# Shaping a nanobody against a bacterial protein tyrosine phosphatase

Our target is a bacterial protein tyrosine phosphatase: MIKILFICHGNICRSPMAEFVFRQIAERAGLADQFDVASAATTDEEIWNGYGNPVYPPVERLLRAHGMDPSEKRAALLTAGDYDVYDYFIGMDNENLRDMKRIFHGDPLHKCSLLMDYTTNPRPVADPWYTRDFQRTWNDVQEGCRGLLDVLKSRKDGD

Our starting binder is a nanobody: DVQLVESGGGLVQPGGSLRLSCAASGFILSLYQMGWFRQAPGKEREFIGAIFRISDSAFYAVSVKGRFTISRDNSKNTLYLQMNSLRPEDTAVYYCAAKEPRGSSGSRSKTYWGQGTLVTVSS

Co-folded model of the target and the binder:
């Protein structure tokens, strides 16, 4: 069981999208039982005294249009203790990467990386909260999650 | 100086309606995430619902969905809670809350609270 935590700033747009997309890609590849997938935020901006906000409506609509139901997903805060629970922490941009390493006080086991680094065209996944282009973010997340699965399958086979 | 002042609480019969207001000062309401909470005697503070920054999209706790509606009037810098089909279990002190957008110094966003307004649902 490989444990993956997708990370973004607020956990209402990019990282929930990645969580659900990766889960679906793994299911369609017959690998659902090999991955435990979740997502979390580097800030509590979308979390009210422990009560997390739901997935942002444009992201919810995209997920539902592709057969996924995010209705139970709530924003969750990344903690230092998560470092010992998960195998991979996958951020969307360099801000996420810096914040993860601050929260963990380093990355001695090299668990932190960026989603699009698993593709042939490394780049940030832009925050659609600011760009307002949710389809572009969707396309990037699809590409990144496919690349991530391919890399993790290769590493598992080589072990 | 950030302040939130709730008003509109009172005594109402079961099945009735009540509209709460939350007047905000010291900040532009549409730039903050705004929400409503309630606390019944002897119980923990319960999330009721919130409205996203910038958009008018709102979301609600299961216990009030379909009966309560959150809206805002940016020209009055005021948040509203329209409560319909009220039940005795809705009796509580109702609090307005504002969550500061991205904090300048790390992971934490500050939450500002009003002092609350009492709603009593009783025959």
């Amino acid at each position: 069981m490989i444990k993956i935590l997708f990370i973004c700033h607020g956990n209402i747009c990019r990282s929930p999208m990645a969580e659900f997309v990766f889960r679906q890609i793994a299911e369609r590849a017959g690998l659902a039982d090999q991955f435990d997938v979740a997502s979390a935020a580097t800030t509590d901006e979308e979390i009210w005294n422990g009560y997390g906000n739901p997935v942002y409506p444009p992201v919810e609509r995209l997920l539902r249009a592709h057969g996924m139901d995010p209705s139970e997903k709530r924003a969750a805060l990344l903690t230092a203790g998560d470092y010992d629970v998960y195998d991979y922490f996958i951020g969307m941009d360099n801000e996420n990467l810096r914040d993860m390493k601050r929260i963990f006080h380093g990355d001695p086991l090299h668990k932190c990386s960026l989603l699009m680094d698993y593709t042939t065209n490394p780049r940030p996944v832009a925050d659609p909260w600011y760009t307002r282009d949710f389809q572009r973010t969707w396309n990037d997340v699809q590409e990144g999650c496919r690349g991530l699965l391919d890399v993790l399958k290769s590493r598992k086979d080589g072990d | 100086d950030v302040q939130l002042v709730e008003s509109g609480g009172g005594l109402v019969q079961p099945g009735g309606s009540l509209r709460l207001s939350c007047a905000a000062s010291g900040f532009i309401l549409s730039l903050y995430q705004m929400g409503w909470f309630r606390q019944a005697p002897g119980k923990e503070r319960e999330f009721i619902g919130a409205i996203f920054r910038i958009s008018d999209s709102a979301f609600y706790a299961v216990s009030v969905k379909g009966r309560f509606t959150i809206s805002r009037d940016n020209s009055k810098n005021t948040l509203y809670l329209q409560m319909n089909s009220l039940r005795p279990e809705d009796t509580a002190v109702y609090y307005c809350a504002a969550k500061e957008p991205r904090g300048s110094s790390g992971s934490r966003s500050k939450t500002y609270w009003g002092q609350g307004t009492l709603v009593t649902v009783s025959s």

The site is mostly loops. On the target, an acidic stretch, D44, E45 and E46, leads into W48, Y51 and a segment running from N53 to P57, with I12, E95, W129 and R132 nearby. Numbering is sequential along each chain and follows no antibody scheme.

Every structure and outcome here is computed, and none is measured in a laboratory. Each variant is built on the running best and replaces it only if predicted to bind better.

## 1. R53→S/F59→L

With R53→S/F59→L included, the binder is predicted to fall far short of the running best. Originally, binder R53 forms a salt bridge with target E45 and leans on W129, while binder F59 covers target N53 and P54. The variant has no reliable bound structure. Lost charge or lost aromatic surface could be responsible, and we cannot separate them.

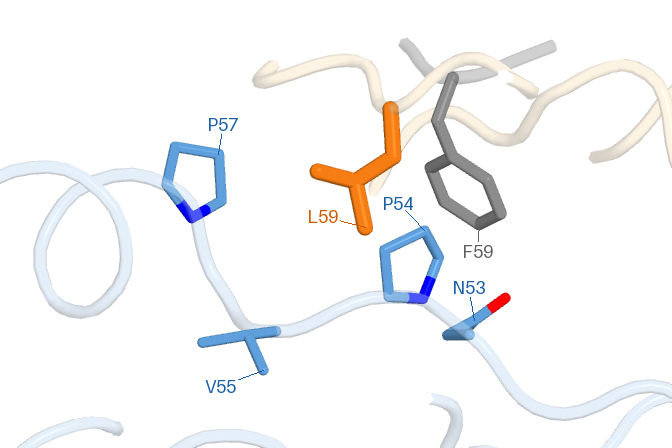
Binder F59→L near target N53, P54, V55 and P57, with the old side chain gray, the new one orange and target residues blue. Each close-up shows one of several predicted models, with close polar atoms joined by dashes; the text goes by what most predictions agree on, which may be fewer bonds.

## 2. G35→V

Here G35→V sharply lowers predicted binding. Binder G35, in CDR1, only grazes target W48, and with valine the complex finds no convincing arrangement. Glycine has just a hydrogen for a side chain, so it may leave room that the bulky tryptophan needs.

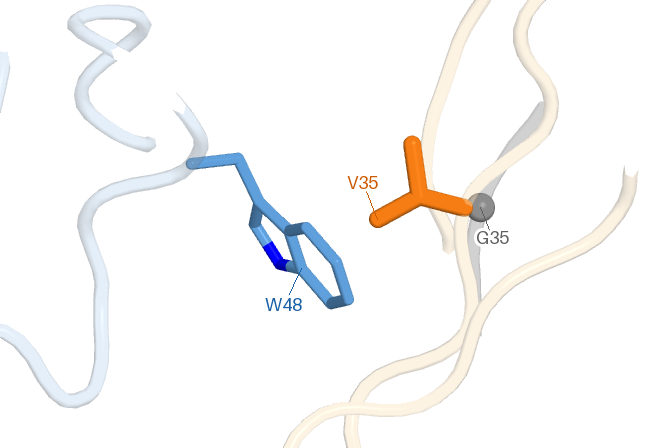
Binder G35→V beside target W48.

## 3. I54→V

The computed outcome for I54→V, against the running best, is a wash. Both isoleucine and valine at this CDR2 position merely brush target W129 and R132, so trimming a carbon probably matters little. We keep the starting design.

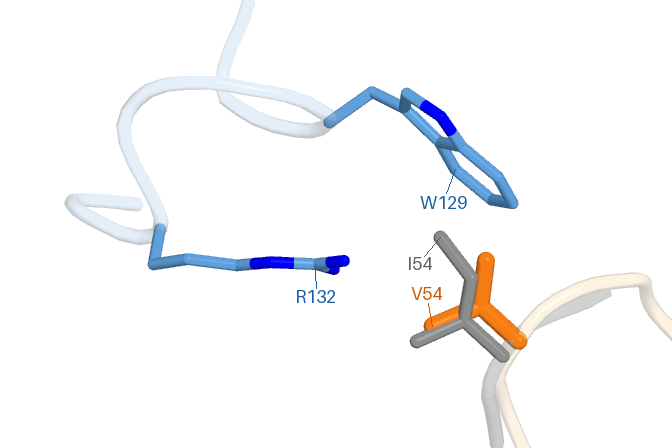
Binder I54→V near target W129 and R132.

## 4. S55→A/R102→S

After S55→A/R102→S, the expected affinity is about the same. Binder A55 settles against target Y56, which serine hardly reached. In CDR3, R102 gives up contact with target H9, a salt bridge to E95 and a backbone hydrogen bond to E45, leaving serine simply resting against E45. Gains and losses may cancel, and neither swap is kept.

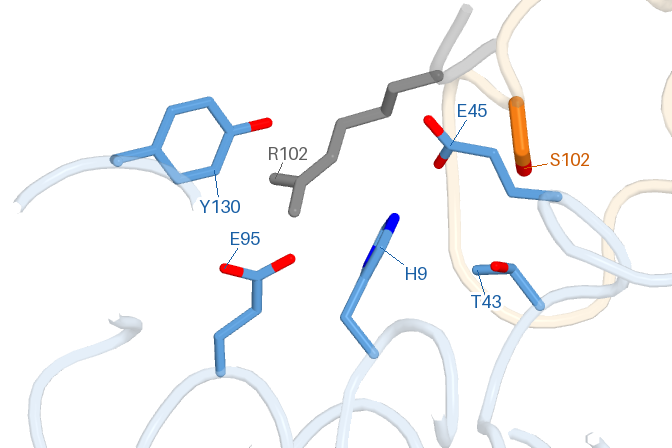
Binder R102→S among target H9, T43, E45, E95 and Y130.

## 5. R102→L

In silico, the R102→L variant's affinity improves over the running best. Leucine also loses target H9 and E95, but it preserves the backbone hydrogen bond to E45 and nestles against T43 and E45. Even polar residues offer carbon surfaces, and fitting those seems more useful here than the salt bridge. We carry L102 forward.

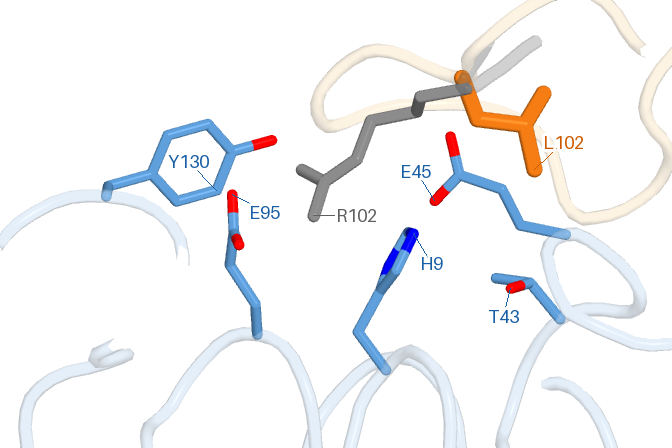
Binder R102→L among target H9, T43, E45, E95 and Y130.

## 6. G35→Y

As long as G35→Y is included, the binder is expected to underperform the running best badly. Where binder G35 lightly met target W48, there is now a large ring, and no trustworthy pose emerges. Crowding is the likely cause, as with valine.

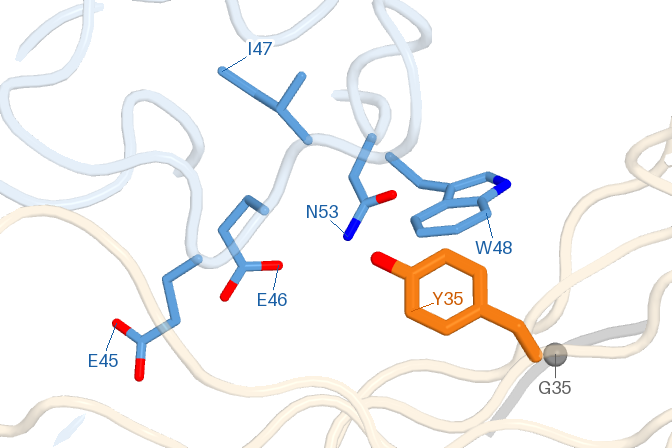
Binder G35→Y near target E45, E46, I47, W48 and N53.

## 7. G35→I/S107→K

Here G35→I/S107→K greatly lowers modelled binding. Binder position 107 trades a backbone hydrogen bond with target D44 for contact with T43 and salt bridges to E95 and D99. Binder I35 presses against target W48, while binder Q33 loses its hold on target W48 and E46. Disruption around the tryptophan may outweigh the new charge pairs, though lysine's own effect is unknown.

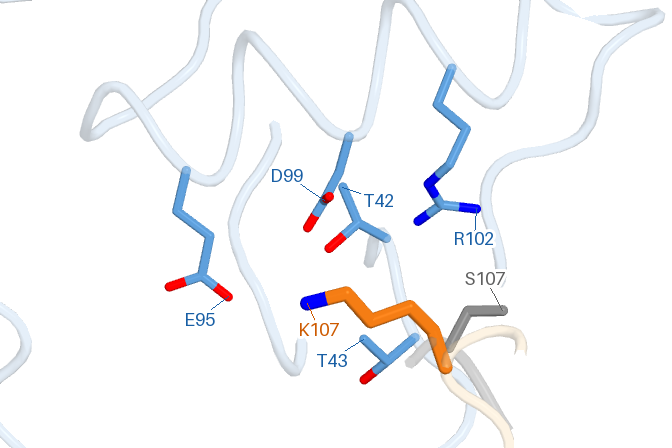
Binder S107→K near the target's T42, T43, E95, D99 and R102.

## 8. F52→W/I54→R

The predicted outcome for F52→W/I54→R is a gain over the running best. Binder W52 lies on the same target patch as phenylalanine did: I12, N53, P54, Y56 and P57. Binder R54 brings a like charge close to target R132, which isoleucine only skimmed. Elsewhere, salt bridges appear from binder R53 to target E46 and from binder K99 to target D44.

The larger ring plausibly covers the patch better and outweighs some repulsion, but this pair cannot establish which swap helps. We carry both forward.

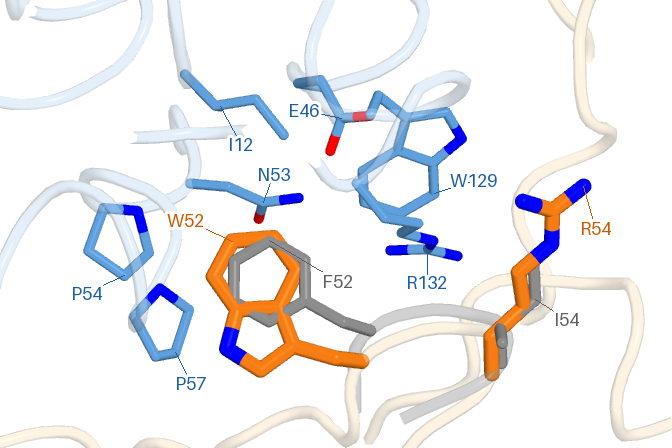
Binder F52→W/I54→R with target I12, E46, N53, P54, P57, W129 and R132.

## 9. W52→L

After W52→L, the computed affinity is much lower. Leucine still reaches target Y56 and P57 but lets go of I12, N53 and P54. Being hydrophobic is apparently insufficient here: spanning this patch seems to take a broad, flat ring.

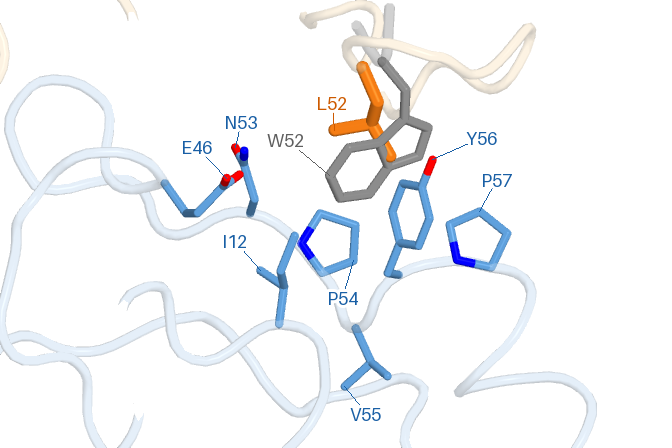
Binder W52→L facing target I12, E46 and N53 through P57.

## 10. G35→L

In silico, the G35→L variant's affinity declines steeply relative to the running best. Leucine touches target W48 more fully than glycine does, but binder Q33, A50 and A97 all lose their packing against that ring. The added side chain appears to push the tryptophan out of its cradle.

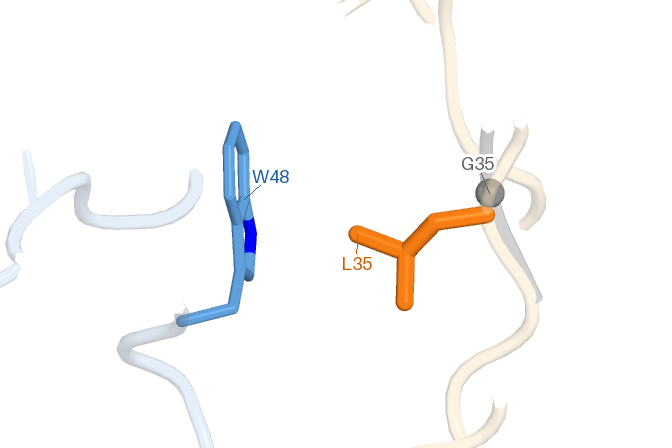
Binder G35→L beside target W48.

## 11. G106→A

With G106→A included, the binder is predicted to track the running best closely. This CDR3 position makes only glancing contact with target T43 before and after, so the added methyl group seems to have little to do. We keep glycine.

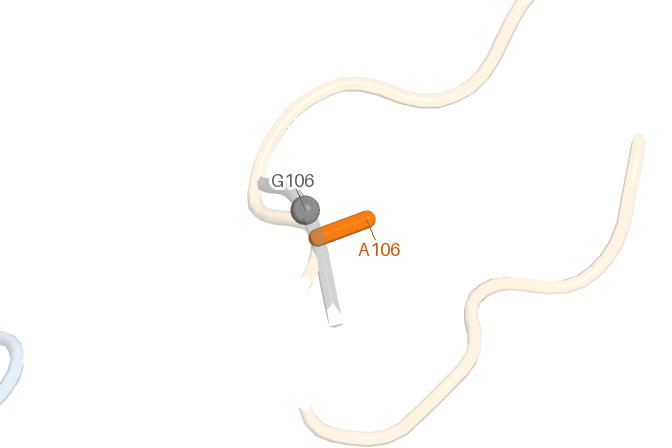
Binder G106→A, with no target residue close enough to be drawn.

## 12. R53→E/S109→H

Here R53→E/S109→H lowers predicted binding by a wide margin. Binder E53 still lies against target W129, but it loses the salt bridge to E46 and puts negative charge near an acidic loop. Binder position 109 loses its backbone hydrogen bond to target D44. Binder K99's bonds to target D44 also go, as does binder L102's hydrogen bond to target E45. Either swap could be loosening the grip on this loop.

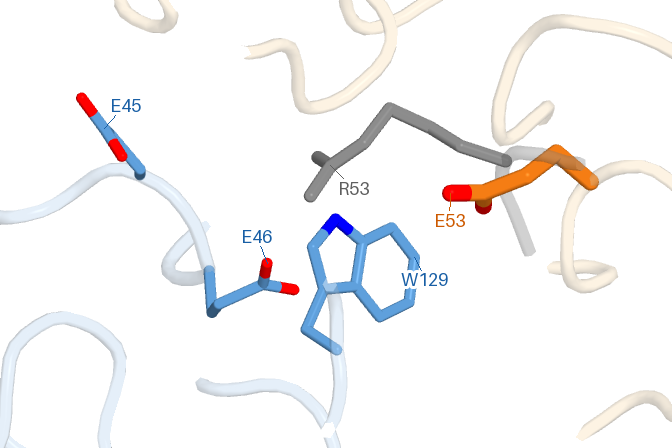
Binder R53→E near target E45, E46 and W129.

## 13. W52→R/R53→L

The modelled outcome for W52→R/R53→L, compared with the running best, is a loss. Binder R52 takes over its neighbour's former role, pairing with target E46 and touching W129, while binder L53 finds no lasting partner. Position 52 thereby abandons the patch around target I12 and P57, and relocating the positive charge apparently cannot make up for that.

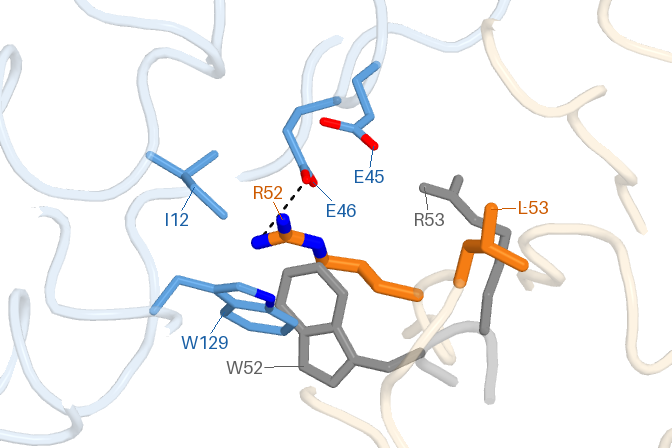
Binder W52→R/R53→L, with the old binder laid onto the new pose, near target I12, E45, E46 and W129.

## 14. I28→T/A58→T

After I28→T/A58→T, the predicted affinity is higher. Neither binder position, one in CDR1 and one in CDR2, consistently touches the target before or after. The like charges of binder R54 and target R132 are no longer close, which might help, but direct contacts do not explain the gain. We carry both threonines forward.

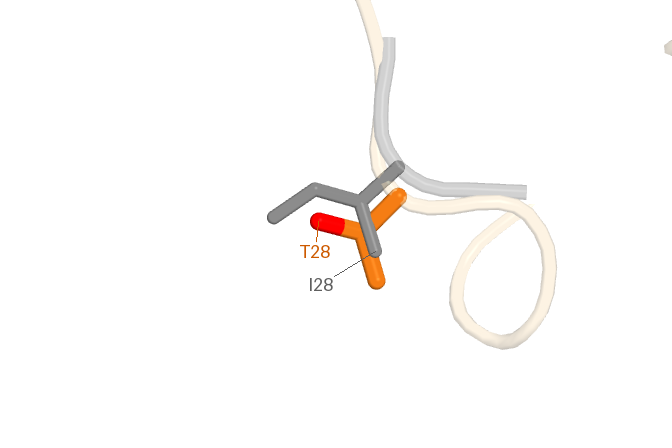
Binder I28→T, with no target residue near enough to appear.

## 15. T28→I/L102→R

In silico, the T28→I/L102→R variant's affinity declines relative to the running best. Both swaps restore starting residues. Binder position 28 stays off the interface, while binder R102 only grazes target E45, lacking leucine's backbone hydrogen bond there and its fit against T43. That agrees with the earlier single swap at 102, although position 28 may contribute too.

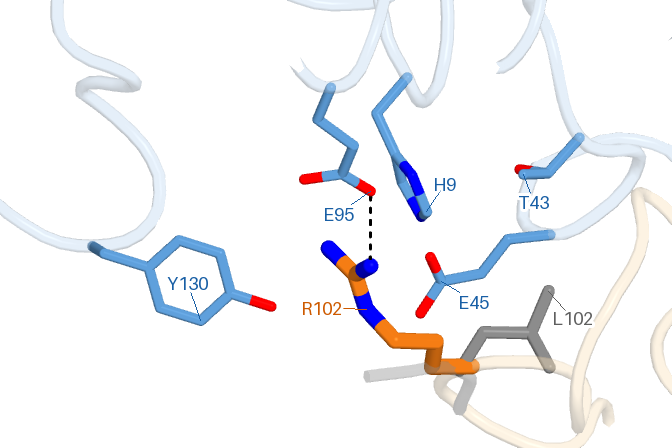
Binder L102→R among target H9, T43, E45, E95 and Y130.

## 16. G35→L/R53→Q

With G35→L/R53→Q included, the binder is expected to trail far behind the running best. The pose shifts, and binder L35 again meets target W48 as binder Q33 loses it. Neutral Q53 stays against target W129 but cannot form arginine's salt bridges to E45 and E46. Since L35 was very costly alone, glutamine's share is uncertain.

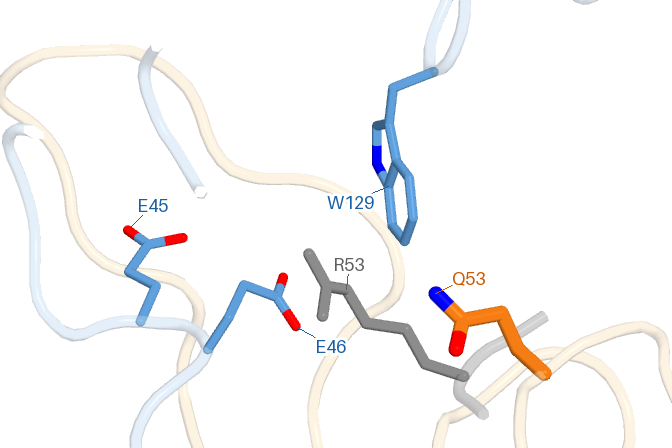
Binder R53→Q near target E45, E46 and W129.

## What this target wants

The overall best is variant 14, which carries I28→T/F52→W/I54→R/A58→T/R102→L. It has a confidently modelled interface and is predicted to bind far better than the start.

Here is its sequence: DVQLVESGGGLVQPGGSLRLSCAASGFTLSLYQMGWFRQAPGKEREFIGAIWRRSDSTFYAVSVKGRFTISRDNSKNTLYLQMNSLRPEDTAVYYCAAKEPLGSSGSRSKTYWGQGTLVTVSS

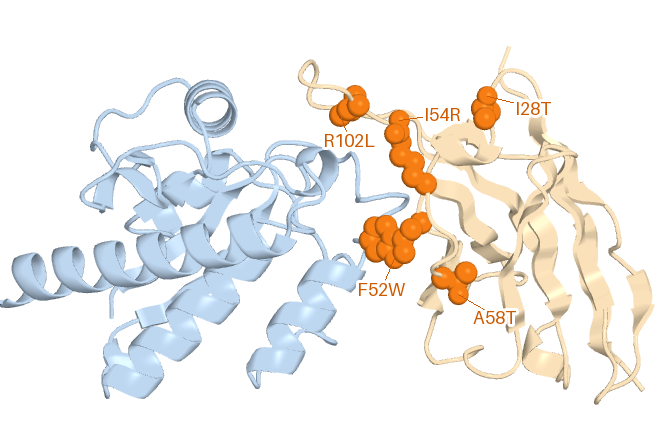
The whole final complex, with the target pale blue, the binder pale orange and side chains that differ from the start as orange spheres.

The predictions first favor leaving room for target W48. Binder Q33, F37, F47, A50, A97 and K99 surround it, with glycine at 35. Every variant that enlarges that glycine fares far worse.

They also favor aromatic surface over the target segment from N53 to P57, supplied by binder W52 and F59. For the acidic loop, they favor positive charge and backbone hydrogen bonds: binder R53 pairs with target E45 and E46, while binder K99, S107 and S109 hold target D44. Every variant replacing R53 loses ground, though always alongside another swap. Charge is not preferred everywhere, since leucine at binder position 102 beats arginine.

To follow these predictions, keep glycine at binder position 35, a large aromatic at 52, arginine at 53 and leucine at 102. Avoid shrinking that ring, bringing negative charge to the acidic loop, or adding a contact that displaces those already around target W48.